A tryptophan on a β-strand, with other aromatic residues nearby, marks this site on CutA, the divalent-cation tolerance protein of Archaeoglobus fulgidus. The site also takes in a charged helix and a loop rich in hydroxyl groups. The binder is an antibody Fv.

Target sequence: MHNFIYITAPSLEEAERIAKRLLEKKLAACVNIFPIKSFFWWEGKIEAATEFAMIVKTRSEKFAEVRDEVKAMHSYTTPCICAIPIERGLKEFLDWIDETVE

Starting design: VH: EVQLVQSGAEVKKPGASVKVSCKASGYTFTSHAMHWVRQAPGQGLEWIGGIIPVFDLTYYRRKFQGRVTMTADTSTSTVYMELSSLRSEDTAVYYCAREGYIEDAKTDVFVYWGQGTLVTVSS VL: DVQVTQSPSSLSASVGDRVTITCRSSQSDPPNRRKIFISWYLHKPGKAPQLLIYDTSKRASGVPDRFSGSGSGTDFTLTISSLQPEDFATYYCLQNYNNQATFGQGTKVEIK

This is the structural model for those sequences.
């Protein structure tokens, strides 16, 4: 089974560092990075920020290792690191993940 | 080695515009934010804004919103800052500065700086 | 916008003196996100600014150990333990948060 892992980072540099580490350790086959606008509650007010979202494409059993690697590098005290199951995918793409990860 | 080389000094009249360039070398241009900071005579450093070239994503300090435009030309590895409707208060040295990679850093810092460009606005 | 208030605006001191400069942010540590860190810069006339301290307390490469930074929450301090003649400069704190950078007003250190 396969997951996207959704991660947000405060800067492009941090997102790229995390992505490269995951790829180097063969914990991910691919990482997408894109800018997002975030709104969140802080001290009773809604605040806004520009962040960088990441989609990590990997096998489901890799979540714990990805989580631990990302948490060690991440500058947030409680970062968003969430698995999203891939219910269905192009077979060749999913096979490529299996060949690339580990 | 990272180098940031800025265009030369400019003299402008009030109401004109100025476009300062910052040519980057020694790194992957598109992957790092470039910022602009100025210092008017007798004043402190003032951040103007920044650009992330790969996304053409800009951030401007509110007081400059509407007067400043930052652009990047990836083919020449050059960032531009254009400031319009110039006033005498815009007389300053303008610096480009790149966010630096420091392996154990938790925040973004300005490690590399251009040499500065003096812009003089006088009647 | 975040406000960053630096004090004093200027000071005069003798070589060997201990100098302390403070920086206060209008914003406290946000939950679940990057806590507030301050960087410190030295600026001399005719030169580009130079990074001294990052992440509140870490010295940049090549910075002498007489420079130290401390603080947390909203209050931050740069200390020069024994002022040297080359330390005549203006010092700035910087907060970078939510894609906005804010410099303090600066502290001019003059050697008596």
């Amino acid at each position: 089974m396969h997951n996207f892992i959704y991660i947000t980072a405060p800067s492009l540099e941090e997102a790229e560092r995390i992505a490269k580490r995951l790829l180097e350790k063969k914990l991910a086959a691919c990482v997408n990075i894109f800018p997002i606008k975030s709104f969140f509650w802080w001290e009773g007010k809604i605040e806004a920020a520009t962040e960088f979202a990441m989609i990590v494409k990997t096998r489901s059993e890799k979540f714990a290792e990805v989580r631990d690697e990302v948490k060690a590098m991440h500058s947030y005290t409680t970062p968003c690191i969430c698995a999203i199951p891939i219910e269905r995918g192009l077979k060749e793409f999913l096979d490529w993940i299996d060949e690339t990860v580990e | 080695e990272v180098q940031l080389v800025q265009s030369g000094a400019e003299v402008k009249k009030p109401g004109a515009s100025v476009k300062v360039s910052c040519k980057a070398s020694g790194y992957t241009f598109t992957s790092h934010a470039m910022h602009w900071v100025r210092q008017a005579p007798g004043q402190g450093l003032e951040w103007i804004g920044g650009i992330i070239p790969v996304f053409d994503l800009t951030y401007y300090r509110r007081k400059f919103q509407g007067r400043v435009t930052m652009t990047a030309d990836t083919s020449t590895s050059t960032v531009y800052m254009e400031l319009s409707s110039l006033r005498s208060e815009d007389t300053a040295v303008y610096y480009c500065a790149r966010e630096g990679y420091i392996e154990d850093a938790k925040t973004d810092v300005f490690v590399y700086w251009g040499q500065g460009t003096l812009v003089t606005v006088s009647s | 916008d975040v406000q960053v208030t630096q004090s004093p605006s200027s000071l005069s001191a003798s070589v060997g003196d201990r100098v302390t400069i403070t920086c206060r942010s209008s914003q406290s540590d946000p939950p679940n996100r990057r806590k507030i860190f301050i960087s410190w810069y030295l600026h001399k006339p005719g030169k580009a600014p130079q990074l001294l301290i990052y992440d509140t307390s870490k010295r940049a490469s090549g910075v002498p150990d007489r420079f130290s930074g401390s603080g947390s929450g909203t209050d931050f301090t740069l200390t020069i333990s024994s002022l040297q003649p080359e330390d005549f400069a203006t010092y700035y704190c910087l907060q970078n948060y939510n894609n906005q950078a804010t410099f303090g007003q600066g502290t001019k250190v003059e050697i008596k």

Binder residues carry a VH or VL label, all others belong to CutA, and numbering is sequential along each chain. Structures and outcomes alike come from computer prediction, not from an assay.

Round 1 makes VH Glu103→Pro/VL Asn32→Phe. The glutamate has no stable contact, while the asparagine lies against Thr78 and hydrogen-bonds to it, including backbone to backbone. Predicted binding stays put, and the start remains the running best. The proline grazes Met73, and the phenylalanine meets Trp42 as VL Gln27 and VL Pro30 leave it, so gains and losses may cancel.

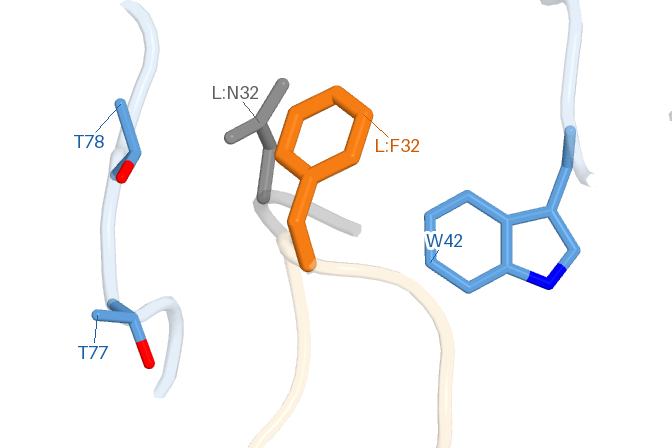
VL Asn32→Phe, with the old side chain gray, the new one orange, and CutA's Trp42, Thr77 and Thr78 blue. Dashes in these pictures mark polar contacts in a single prediction; the text counts only contacts that most of the models share.

Round 2 tries VL Asn32→Phe alone, again replacing the partner of Thr78. It is predicted to be neutral and is not kept. The ring rests on Phe40 and a backbone hydrogen bond forms with Thr77, apparently an even trade.

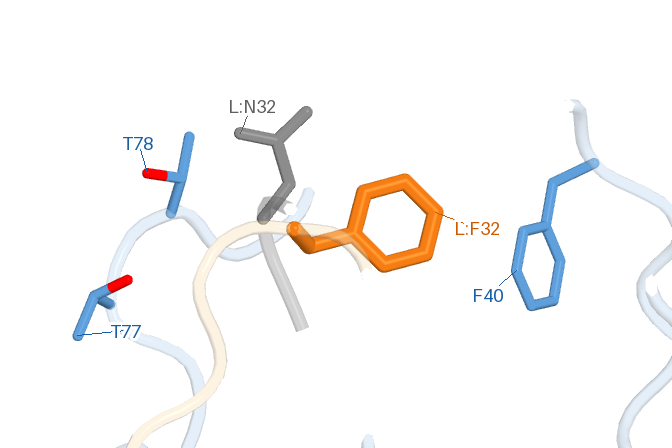
VL Asn32→Phe with Phe40, Thr77 and Thr78.

Round 3 changes the same Thr78 partner with VL Asn32→Leu. The binder is expected to lose affinity relative to the running best, which stands. The complex cannot be placed reliably. Since phenylalanine is tolerated, its ring may make up for the missing asparagine in a way leucine cannot.

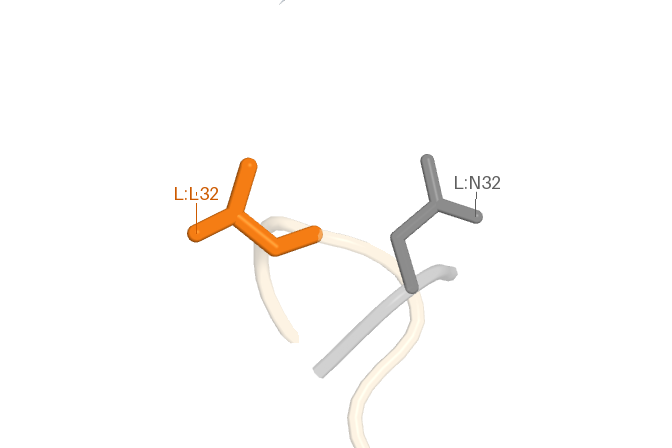
VL Asn32→Leu, with the old binder laid onto the new pose.

Round 4 makes VH Glu99→Val, where the glutamate in CDR-H3 sits close to the like-charged Glu13. As modeled, this enhances binding, and the variant becomes the running best. Valine nestles against Glu13, and VH Lys106 gains contacts with Arg17 and His74. Relief of repulsion beside the helix is the likely reason.

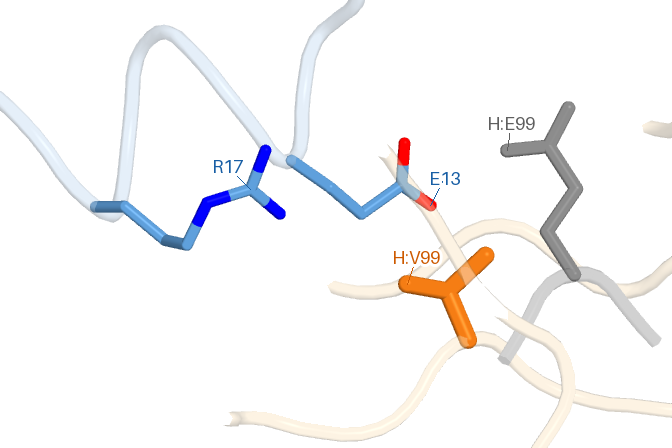
VH Glu99→Val with Glu13 and Arg17.

Round 5 tries VL Pro30→Tyr at a CDR-L1 proline that now only brushes Trp42. In silico, affinity is on par with the running best, and proline stays. Tyrosine lies against both Phe40 and Trp42, but VH Lys106 leaves His74 and Ser75, which may offset the added aromatic contact.

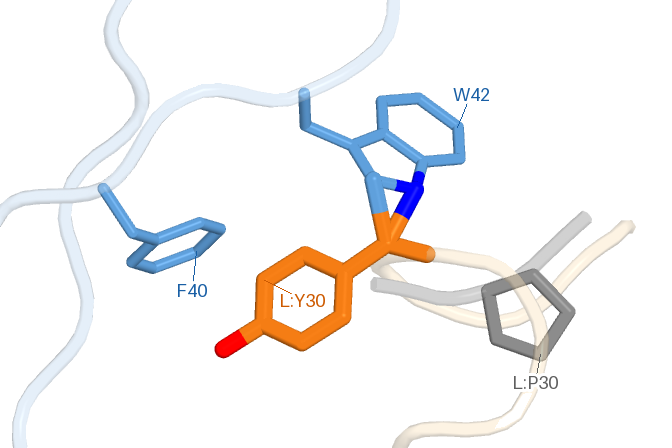
VL Pro30→Tyr with Phe40 and Trp42.

Round 6 makes VL Phe37→Asp, replacing a ring that rests on Ser75. Predicted binding goes down, and the substitution is dropped. Aspartate finds no lasting partner, and VH Leu57 comes off Phe52. A charge in place of the ring may unsettle CDR-L1 and shift the wider fit.

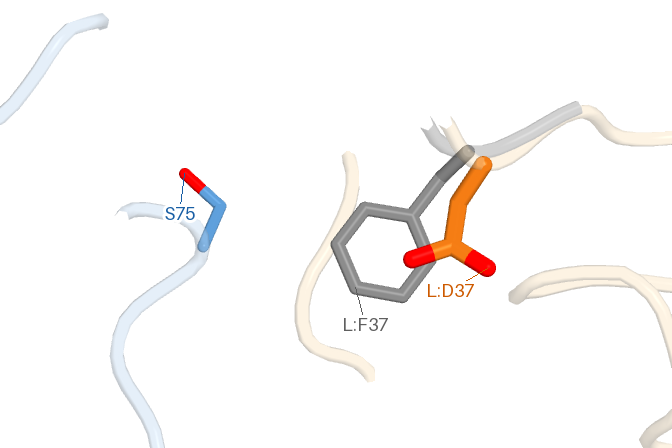
VL Phe37→Asp with Ser75.

Round 7 tries VL Lys35→Ile, where the lysine just reaches Ser75 and Thr77. It is predicted to be neutral and is set aside. Isoleucine forms a backbone-to-backbone hydrogen bond with Ser75, but its hydrophobic side chain seems to find little use beside this polar loop.

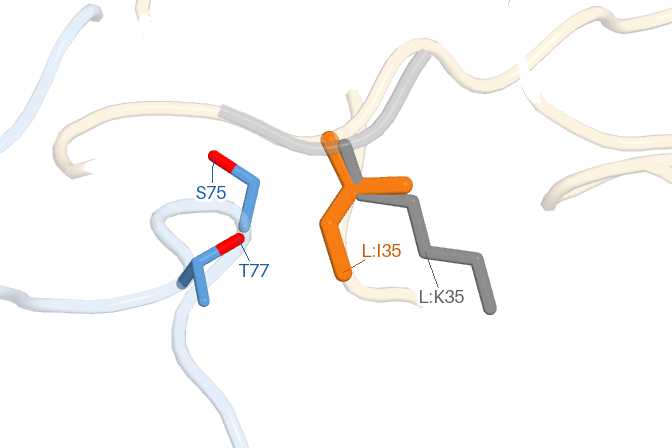
VL Lys35→Ile with Ser75 and Thr77.

Round 8 makes VH Tyr101→Asp, at a CDR-H3 tyrosine that leans on Arg17. The binder is expected to gain slightly in affinity and becomes the running best. Aspartate makes no stable contact, even with that arginine. VH Tyr59 gains Thr50 while VL Phe37 leaves Ser75, and these contacts do not clearly explain the gain.

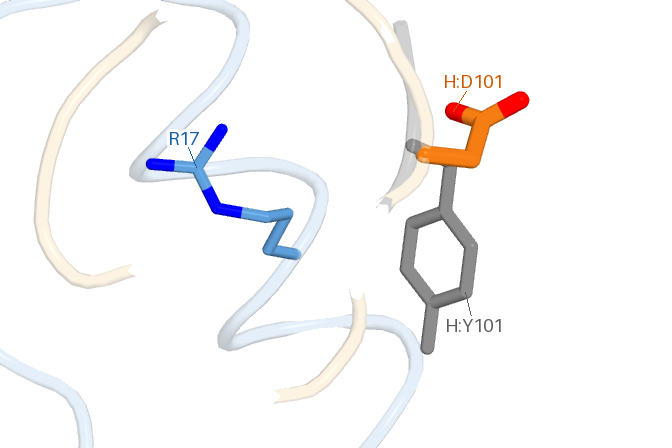
VH Tyr101→Asp with Arg17.

Round 9 makes VH Glu103→Trp/VL Arg33→Gln. The glutamate now lies near Glu24, while the arginine touches Thr78 and pairs its backbone with that of Thr77. As modeled, the pair severely impairs binding and is discarded. No dependable structure emerges. Losing the arginine or accommodating a bulky tryptophan could each be responsible.

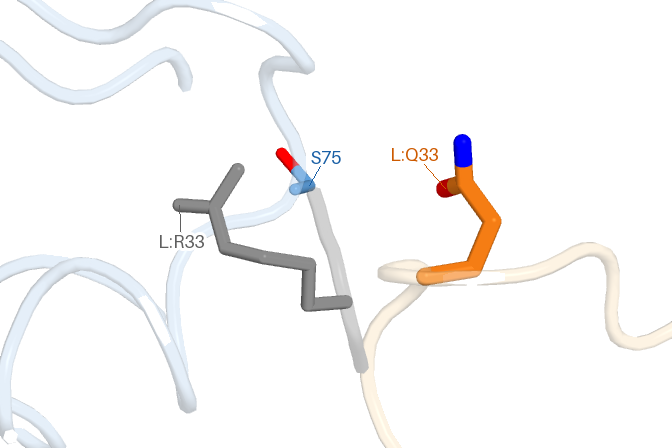
VL Arg33→Gln with Ser75, the old binder laid onto the new pose.

Round 10 tries VH Lys106→Asn/VL Pro31→Gly, at residues that touch Ser75 and Trp42 respectively. Computed affinity matches the running best, so neither is kept. Asparagine hydrogen-bonds to the backbone of Ala72 and Met73 while glycine lets go of the target, plausibly a balanced exchange.

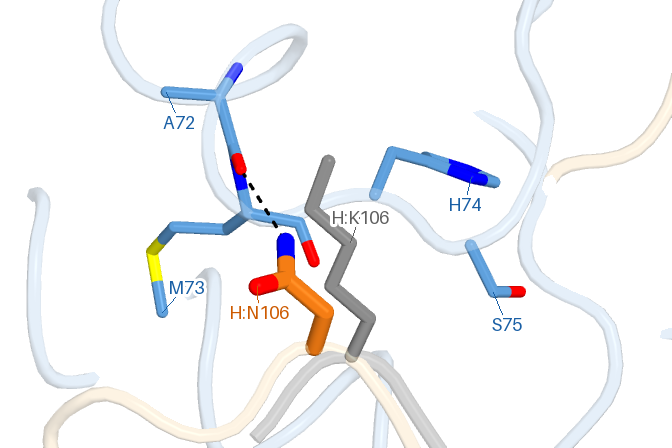
VH Lys106→Asn with Ala72, Met73, His74 and Ser75.

Round 11 makes VH Ile52→Val/VL Lys35→Gln. The CDR-H2 isoleucine sits against Leu12 and Phe52, and the lysine skims Ser75 and Thr77. Predicted binding goes up, and both substitutions carry forward. Valine retains only Leu12, glutamine stays as peripheral as lysine, and VH Leu57 gains Thr50. The smaller side chain may let CDR-H2 settle, though neither substitution is tested alone.

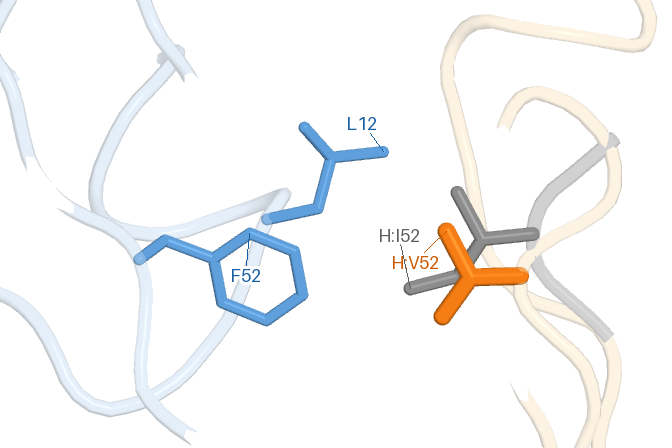
VH Ile52→Val with Leu12 and Phe52.

Round 12 tries VH His32→Lys/VL Pro31→Val. The CDR-H1 histidine contacts Glu13, and the proline lies across Phe40 and Trp42. The pair is predicted to be detrimental and is dropped. Lysine forms a salt bridge with Glu16 but also approaches Lys20, while valine trades the aromatic contacts for a backbone hydrogen bond with Thr77. Repulsion, lost packing or both could account for the decline.

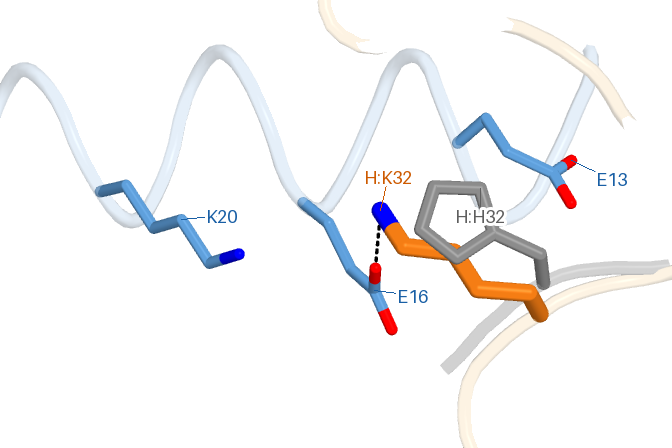
VH His32→Lys with Glu13, Glu16 and Lys20.

Round 13 makes VH Ala105→Gln/VL Asp29→Pro. The alanine grazes Arg17 and Met73, and the aspartate has a backbone hydrogen bond with Trp42 and lies near Glu43. A loss in affinity is expected, so the running best stands. Glutamine rests on Arg17, and proline keeps only a glancing contact with Trp42. Proline may constrain CDR-L1 unfavorably, but the glutamine could also contribute.

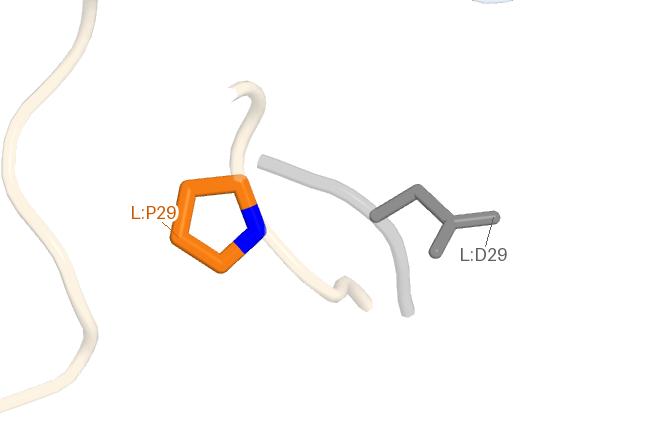
VL Asp29→Pro, with the old binder laid onto the new pose.

Round 14 tries VH Ala33→Ser/VL Asn32→Phe. The alanine has a backbone hydrogen bond with Glu13, and the asparagine by now only skims Thr77 and Thr78. As modeled, the pair enhances binding and gives a new running best. Serine adds a side-chain hydrogen bond to Glu13. Phenylalanine lies against Trp42 and Thr78, with backbone hydrogen bonds to Thr77 and Thr78. Its earlier neutrality suggests a role for the serine, but the background has changed, so the credit stays unassigned.

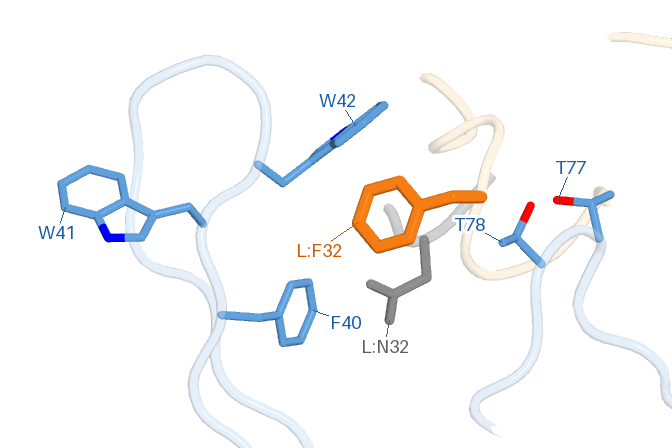
VL Asn32→Phe with Phe40, Trp41, Trp42, Thr77 and Thr78.

Round 15 makes VH Val111→Asp/VL Arg34→Gln. The valine has no regular target partner, and the arginine lies along Tyr76. In silico, affinity is level with the running best, which is retained. Aspartate also stays out of contact and glutamine keeps Tyr76, suggesting that this contact needs no positive charge.

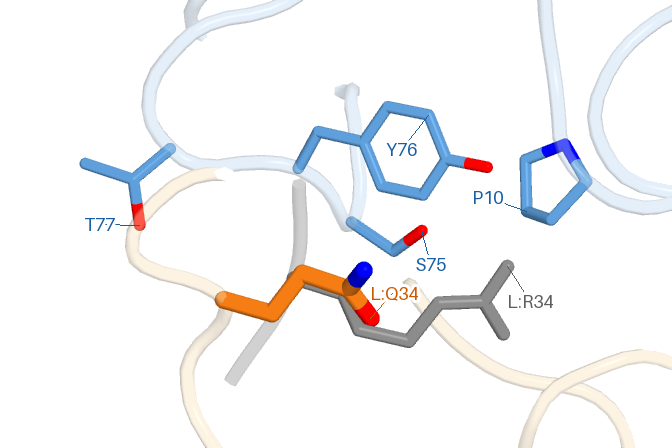
VL Arg34→Gln with Pro10, Ser75, Tyr76 and Thr77.

Round 16 tries VH Ala105→Glu, at an alanine now tucked against Arg17. Predicted binding probably goes down, and alanine stays. Despite its opposite charge, glutamate only brushes Arg17, and VH Ile102 loses its contact with that residue. A short side chain may simply fit better here.

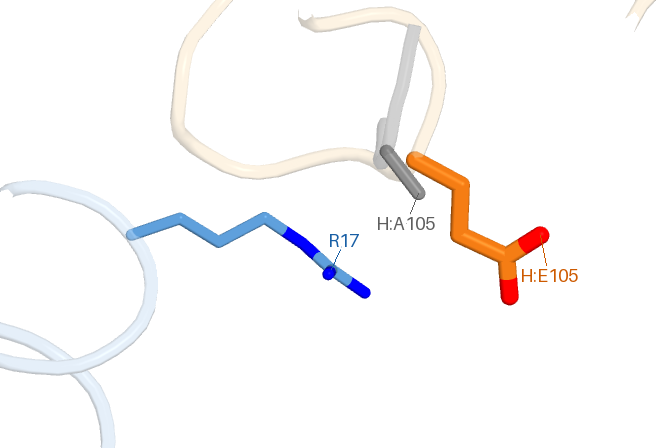
VH Ala105→Glu with Arg17.

The overall best is the round 14 design, carrying VH Ala33→Ser/Ile52→Val/Glu99→Val/Tyr101→Asp and VL Asn32→Phe/Lys35→Gln. It is predicted to bind far better than the start, with moderate confidence in the modeled interface.

Final design: VH: EVQLVQSGAEVKKPGASVKVSCKASGYTFTSHSMHWVRQAPGQGLEWIGGIVPVFDLTYYRRKFQGRVTMTADTSTSTVYMELSSLRSEDTAVYYCARVGDIEDAKTDVFVYWGQGTLVTVSS VL: DVQVTQSPSSLSASVGDRVTITCRSSQSDPPFRRQIFISWYLHKPGKAPQLLIYDTSKRASGVPDRFSGSGSGTDFTLTISSLQPEDFATYYCLQNYNNQATFGQGTKVEIK

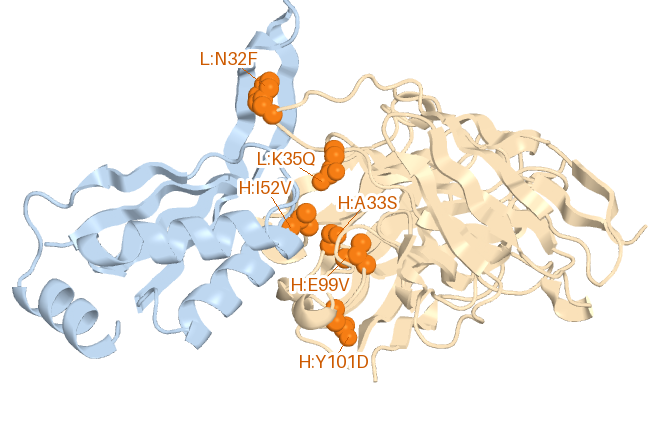
The whole final complex, with CutA pale blue, the binder pale orange and the side chains that differ from the start as orange spheres.

On CutA's helix, the predictions favor surrounding Glu13 with uncharged side chains. Valine in place of an acid at VH 99 is the clearest single gain, and the best design adds a hydroxyl at VH 33 alongside VH His32, VH Ile102 and VH Thr107. Nearby, VH Glu103 pairs with Lys20, and a small residue at VH 105 appears to suit Arg17. Hydrophobic side chains at VH 52, 55, 57 and 59 cover Leu12, Phe34, Pro35, Thr50 and Phe52.

Around Trp42, the favored design presents the rings of VL Pro30, VL Pro31 and VL Phe32, supported by backbone hydrogen bonds with Thr77 and Thr78. VL Arg33 reaches Phe40, Glu51 and Tyr76, while VL Asn98 and VL Asn99 hydrogen-bond to the backbone of Ala48 and Thr50. The predictions argue against leucine at VL 32, aspartate at VL 37 and probably glutamate at VH 105. Paired substitutions also suggest caution in replacing VL Arg33, VL Asp29, VH His32 or VH Glu103. A nearby opposite charge is, by itself, a weak reason to add a charged residue against this helix.